Edits to a minibinder against a Phytophthora PexRD54 WY domain

The target, the RxLR effector PexRD54 WY domain-containing protein: MPVSLFSLLAKRYNEATLSEMIEAAKKVSSTESIATKLQSQQNKLWLSKKKSPNDVFKLLKLNDPDLTVLTDPKLSAWTSYLNEFNRVNPGKETTLLATLTTHYTDLGVAQLLQQGKQLAQTKKISKELQTAQFARWFYDGKTQDDVFNLLLLKQNTWRTDPDKIILQEYNKFYKEMMTTH

The starting design, a 75-residue minibinder: MARLTREERERLEALRRLRAFDEREPERDEPVPGETPEERRQRRFLRRVARYLEAFGGVDNPAVLLPALLAGGLA

Folding the sequences together gives this model.
């Protein structure tokens, strides 16, 4: 393979660091075009290695439980790959919600989405993902009691549990869905 | 004077190091037989990037290094 800018960078930096570098260069107008080409080359490499969106999520260290994942710039790099993966692999498509659920569990996702609704930067995406999570639970047949248990709420302490708000939001969603039929 | 962000300041510092590095360590460059002028410019650019990364890749903040290299080297 001839020497390229991508190959020089990939030789020096691990994939998570390189993705951060590319995302930073996308923010600068004079380097945006080149940065986009570098991301495309990284996507092609991941496709050639048959990496799934779950694999790349881990490679970019987006599965770190201490991470504020919805604000991490590498999430944009992962989303770029998700879109290309879904385009090339019809029948194997996946979503951000499914990937988050795999790495953070239903409870973990419910918590990070409720927290994300409190930040201006992530409010819109958090609301959208929460609605999608609730829809998935509803169509999977989860009752209000099922979600109570999924959230690890207890009969004797739930009133003071901060996660009760998530249950209250699901109960509202559930009632709205039941009345539209 | 307008106040620079931390990232802008770090990027400017990385660009200054790149320029000083190029001036202090001039490139020895033998033409490759049959290469076009564009191929020579590309080869020289990539060689310069490789030398800079070897010398300073571990020193600079990676998040500001690439914008500085691209802004300084691809004009």
């Amino acid at each position: 393979m001839p020497v390229s800018l991508f190959s020089l960078l990939a030789k020096r930096y691990n994939e998570a660091t390189l993705s951060e570098m590319i995302e930073a260069a996308k923010k600068v107008s004079s380097t945006e075009s080149i940065a986009t080409k570098l991301q495309s080359q990284q996507n092609k490499l991941w496709l050639s290695k048959k990496k799934s969106p779950n694999d790349v999520f881990k490679l970019l260290k987006l599965n770190d439980p201490d991470l504020t994942v919805l604000t991490d710039p590498k999430l944009s790099a992962w989303t770029s790959y998700l879109n290309e993966f879904n385009r090339v692999n019809p029948g194997k498509e996946t979503t951000l919600l499914a990937t988050l659920t795999t790495h953070y569990t239903d409870l973990g996702v419910a918590q990070l989405l409720q927290q994300g609704k409190q930040l201006a930067q992530t409010k819109k995406i958090s609301k959208e993902l929460q609605t999608a999570q609730f829809a998935r639970w509803f169509y999977d047949g989860k009752t209000q009691d099922d979600v109570f248990n999924l959230l690890l709420l207890k009969q004797n302490t739930w009133r003071t549990d901060p996660d009760k708000i998530i249950l209250q939001e699901y109960n509202k969603f559930y009632k709205e869905m039941m009345t539209t039929h | 004077m307008a106040r620079l962000t931390r990232e802008e300041r770090e990027r400017l510092e990385a660009l200054r190091r790149l320029r000083a590095f190029d001036e202090r360590e001039p490139e020895r460059d033998e033409p490759v037989p049959g290469e076009t002028p564009e191929e020579r410019r590309q080869r020289r650019f990539l060689r310069r990037v490789a030398r800079y990364l070897e010398a300073f890749g571990g020193v600079d903040n990676p998040a500001v290094l690439l914008p500085a290299l691209l802004a300084g080297g691809l004009a």

The site is a largely hydrophobic, mostly helical patch near the target's N-terminus. From the binder's second helix, L46, V49 and A50 gather around target L8, and L53 meets target Y13, which also hydrogen-bonds to the backbone of binder G57. From the third helix, P62, L66 and P67 cover target L9 and the stretch from T17 to A25, while L70 and L74 reach target I34. All structures and binding outcomes here are computed, not measured.

The first mutant, T36S, alters a binder loop residue with no stable target contact. Predicted binding is unchanged. Serine also stays clear of the target, so the missing methyl group probably matters little. The starting design remains the current lead.

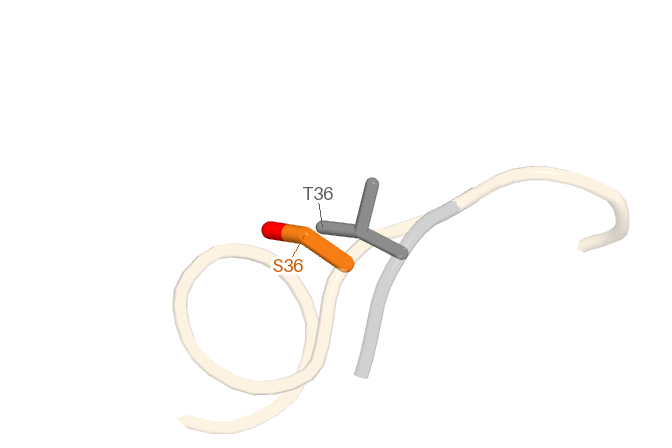
T36S, with the old side chain in gray and the new in orange; target residues, blue in these close-ups, are too distant to appear. These views use one predicted model apiece and draw its polar contacts as dashes; only those that persist from model to model count as bonds in the text.

A63S changes a third-helix alanine that grazes target M21 and A24. The mutant ranks level with the current lead and is not kept. Serine makes the same glancing contacts, and its hydroxyl finds no steady partner on the target.

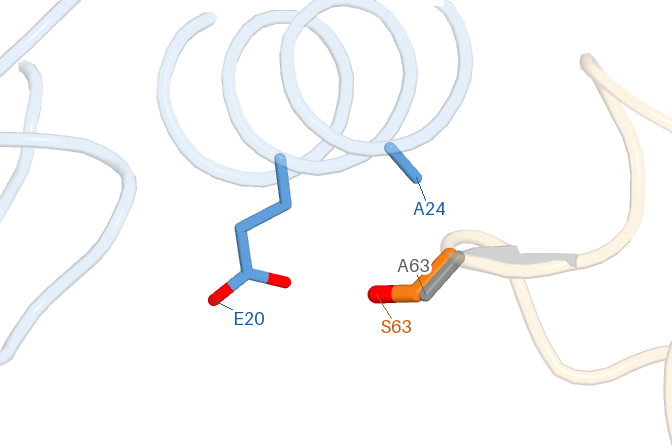
A63S beside target E20 and A24.

L46I replaces a second-helix leucine lying against target S4, L5 and L8. Predicted binding is about the same, and the edit is dropped. Isoleucine retains only S4, and binder G57 loses its hydrogen bond, but binder L53 picks up target L8, which may compensate.

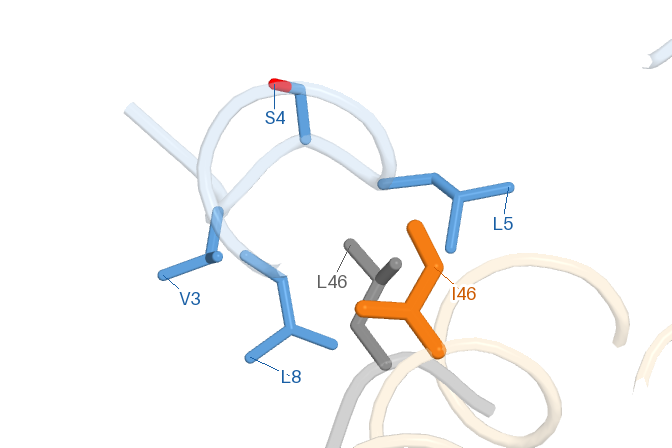
L46I with target V3, S4, L5 and L8.

G73A adds a methyl group late in the third helix, where the glycine has no lasting target contact. This mutant scores far above the starting design and becomes the current lead. Alanine does not engage the target either, but binder V49 and L70 gain target L5, and L53 gains target L9, while contacts with target S4 and I22 lapse. Alanine favors helix more than glycine does, so it plausibly steadies the scaffold and seats the hydrophobic face better.

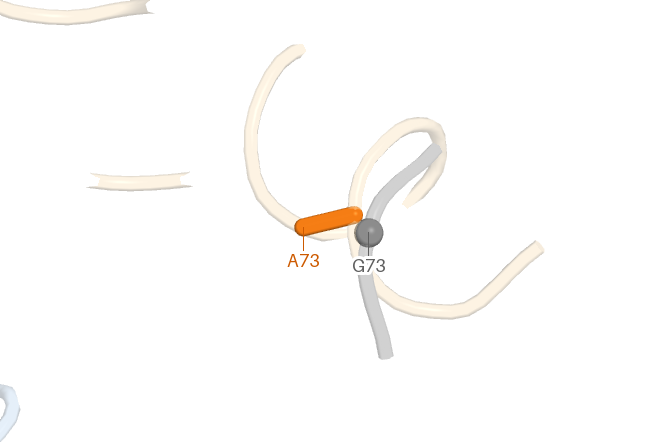
G73A, with no target residue near enough to draw.

L53A/P62I edits two central residues. In the current lead, L53 touches target L8, L9, R12 and Y13 and makes a backbone hydrogen bond to R12, while P62 rests on target Y13, T17 and M21. Predicted binding is greatly reduced, and the pair is discarded. No reliable bound arrangement emerges. Alanine may leave a cavity, and isoleucine may disturb the start of the third helix, but the effects cannot be separated.

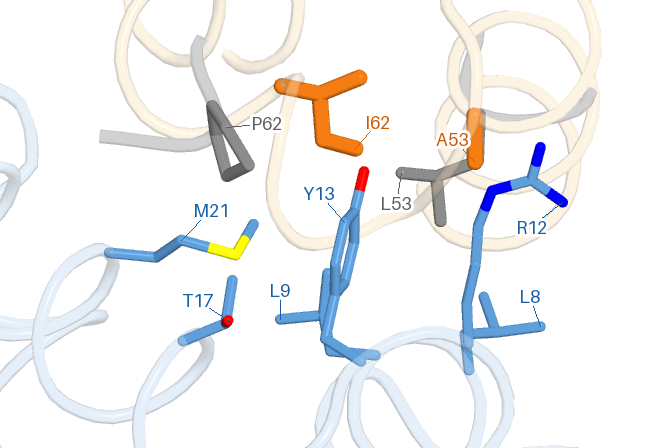
L53A/P62I overlaid on the earlier design's pose, with target L8, L9, R12, Y13, T17 and M21.

L66Y puts an aromatic ring in place of the leucine that meets target L9, M21 and A25. It ranks far worse and is not kept. The mutant cannot be placed on the target with confidence, which suggests that tyrosine is too bulky, rigid or polar for this hydrophobic spot.

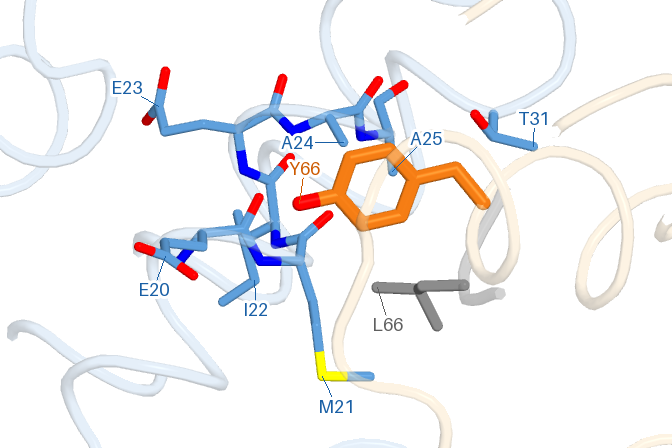
L66Y overlaid on the earlier design's pose, near target M21, I22, A24 and A25.

R11M/L66Y combines that tyrosine with a change to a first-helix arginine leaning on target V28. The pair is predicted to diminish binding sharply and is set aside. Again the bound position is uncertain. L66Y alone is enough for such a loss, so this says little about R11M beyond its failure to rescue it.

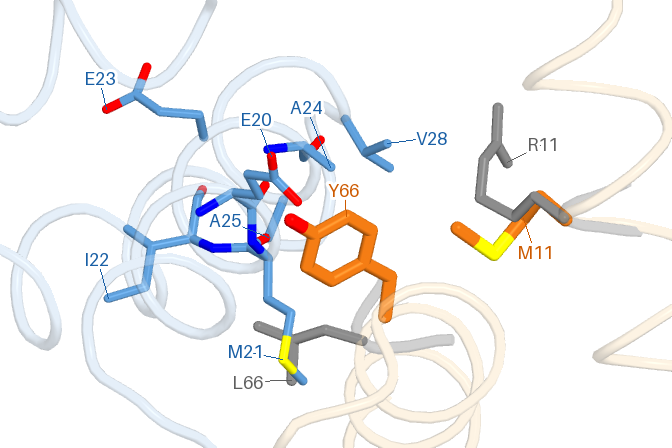
R11M/L66Y overlaid on the earlier design's pose, near target M21, A25 and V28.

F45M exchanges a second-helix phenylalanine that touches target L5. The mutant scores below the current lead, so phenylalanine stays. Methionine holds no steady target contact, probably because its slim, flexible chain cannot present the ring's broad surface.

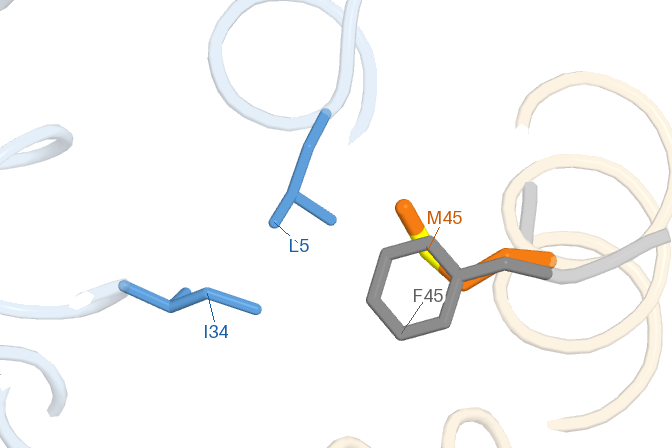
F45M with target L5 and I34.

L18F/A73G enlarges a first-helix leucine and restores the glycine at 73; neither old residue has a stable target contact. Predicted binding is reduced, and neither edit is retained. The new residues also stay off the target, yet binder F45 and V49 lose target L5 and R11 loses target V28. Binder L65 gains target Y13 and M21, and L46 regains target S4. The shift fits a scaffold role for A73, although L18F may contribute.

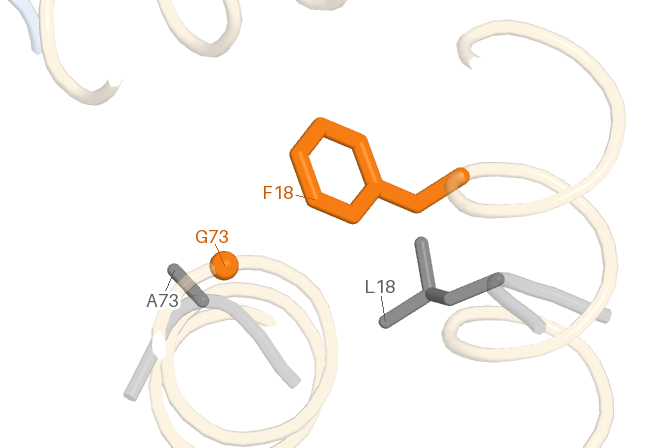
L18F/A73G, with no target residue close enough to show.

L53G/A63G removes the side chains of L53, which spans target L8, L9, R12 and Y13, and of A63, which brushes target E20, M21 and A24. It ranks far worse, leaving the current lead in place. No dependable complex is predicted. Lost hydrophobic surface and a glycine loosening each helix are both plausible causes.

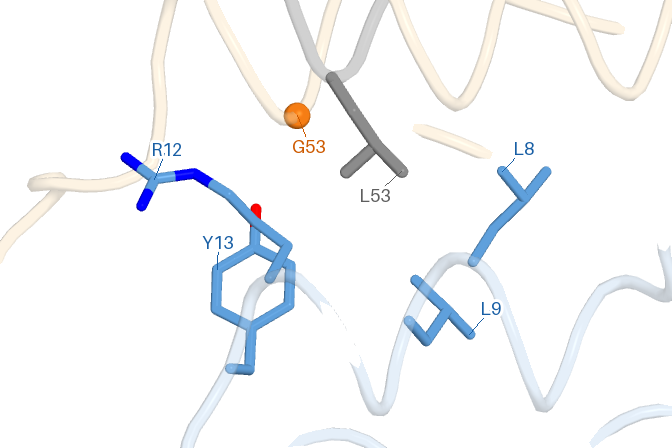
The L53G edit with target L8, L9, R12 and Y13.

L46Y/L53W enlarges both L46, which touches target L5 and L8, and the neighboring L53 on the same helix. The mutant scores far below the current lead and is dropped. Y46 keeps L5, and W53 keeps target L9, R12 and Y13, but both lose L8, and the backbone hydrogen bond to R12 disappears. Binder V49 loses both target leucines, and F45 slides from target L5 to I34. One or both rings may be prying the helix away.

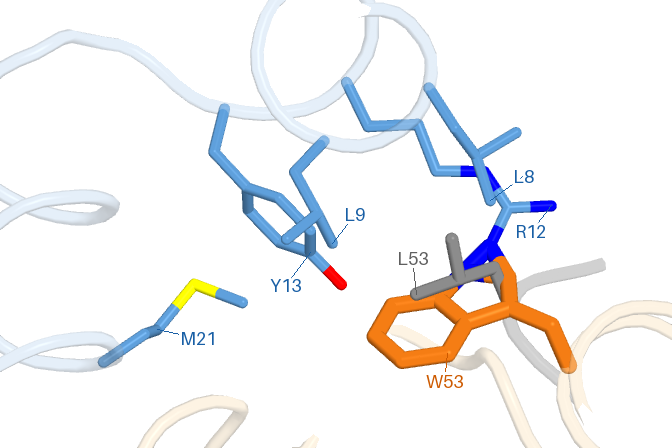
The L53W edit among target L8, L9, R12, Y13 and M21.

P62W/L66I changes the proline over target Y13, T17 and M21 and the leucine over target L9, M21 and A25. Predicted binding is heavily reduced, and the pair is rejected. The model settles on no trustworthy placement. Tryptophan may crowd the site, and isoleucine's branch near the backbone may fit poorly; either could be responsible.

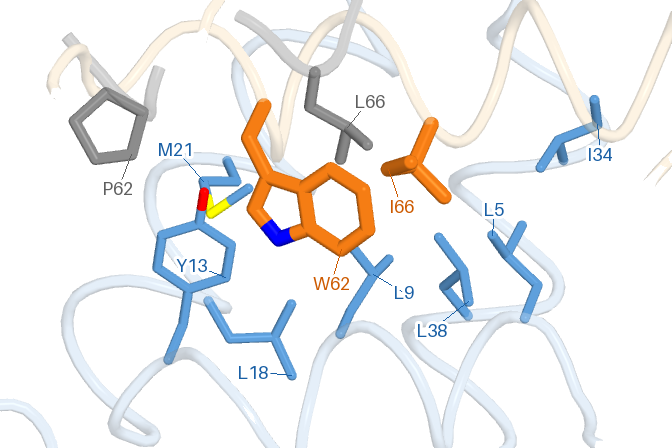
P62W/L66I overlaid on the earlier design's pose, with target residues including L9, Y13 and M21.

A50K/E54N alters two second-helix residues: A50 touches target L8, and E54 just reaches target R12. Predicted binding is essentially unchanged, so the current lead stands. K50 still meets L8 and N54 hydrogen-bonds to R12, but binder V49 loses L8 and L53 loses its backbone bond to R12. The gain and losses may cancel.

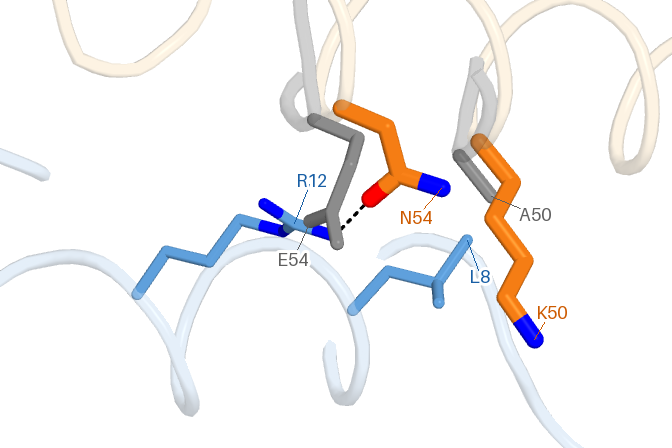
A50K/E54N beside target L8 and R12.

A71E introduces an acid in the third helix, where alanine only skims target T31. The edit is predicted to boost binding, and the mutant becomes the current lead. Glutamate hydrogen-bonds to target S30, although binder V49 loses target L8. The longer side chain likely helps by reaching a polar loop at the rim of the site.

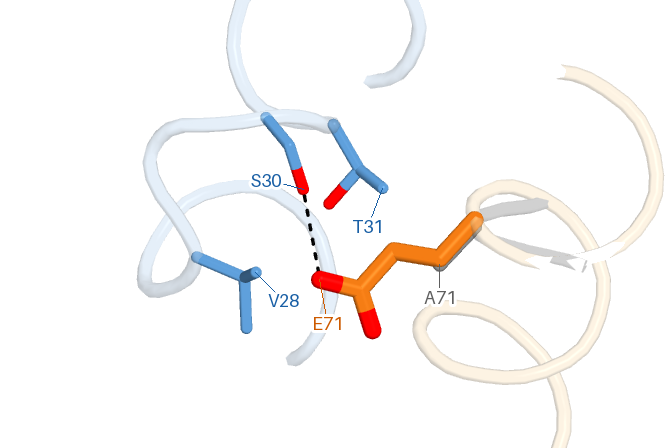
A71E near target V28, S30 and T31.

G58D/L66M changes a loop glycine with no steady target contact and the leucine against target L9, M21 and A25. Predicted binding is improved, and both edits are carried forward. D58 forms a salt bridge with target R12, while M66 keeps L9 and M21. Binder E7 gains a salt bridge with target K27 and A63 settles against target E20, but M66 and P67 no longer reach target A25. Charge pairing and methionine's adaptable, nonpolar chain could each help, and neither edit is tested alone.

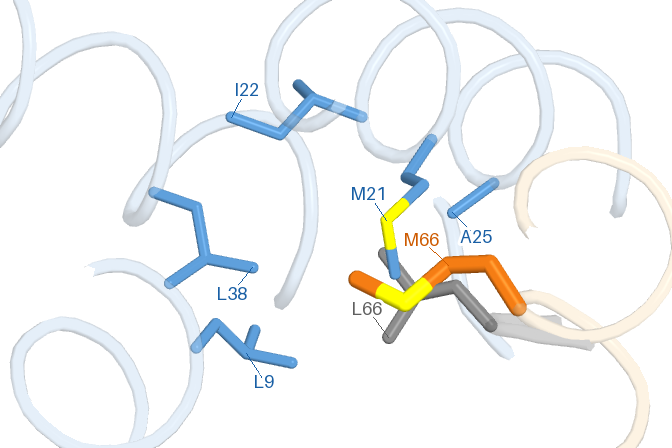
The L66M edit among target L9, M21, I22, A25 and L38.

The best design overall is G58D/L66M/A71E/G73A, which ranks far better than the start and has a confidently predicted interface.

Its sequence: MARLTREERERLEALRRLRAFDEREPERDEPVPGETPEERRQRRFLRRVARYLEAFGDVDNPAVLMPALLEGALA

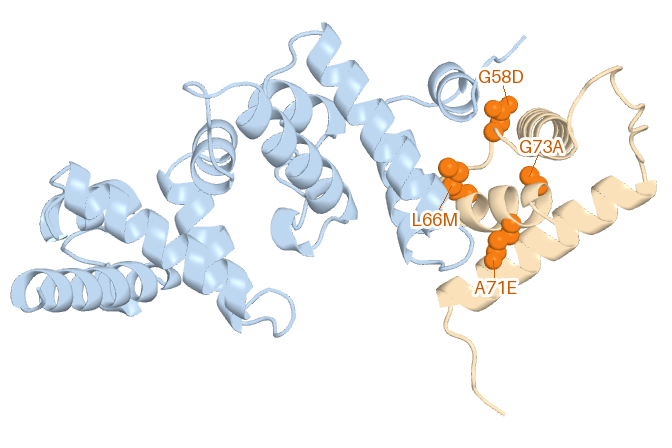
The final complex, with the target in pale blue, the binder in pale orange and the side chains that differ from the start as orange spheres.

The predictions favor a close-fitting hydrophobic face over target L5, L8, L9, Y13, M21 and I34. On the binder, that means phenylalanine at 45, leucine at 53, proline at 62 and methionine or leucine at 66, supported by L46, V49, L70 and L74. The evidence for 53 and 62 comes only from paired edits. At the rim, the predictions favor acids: E71 for target S30 and, less certainly, D58 and E54 for target R12 and E7 for target K27. Alanine is preferred to glycine at 73, even without a target contact. The changes they disfavor are tyrosine at 66, methionine at 45, and combinations that shrink L53 or bring large aromatic rings into the center of the interface.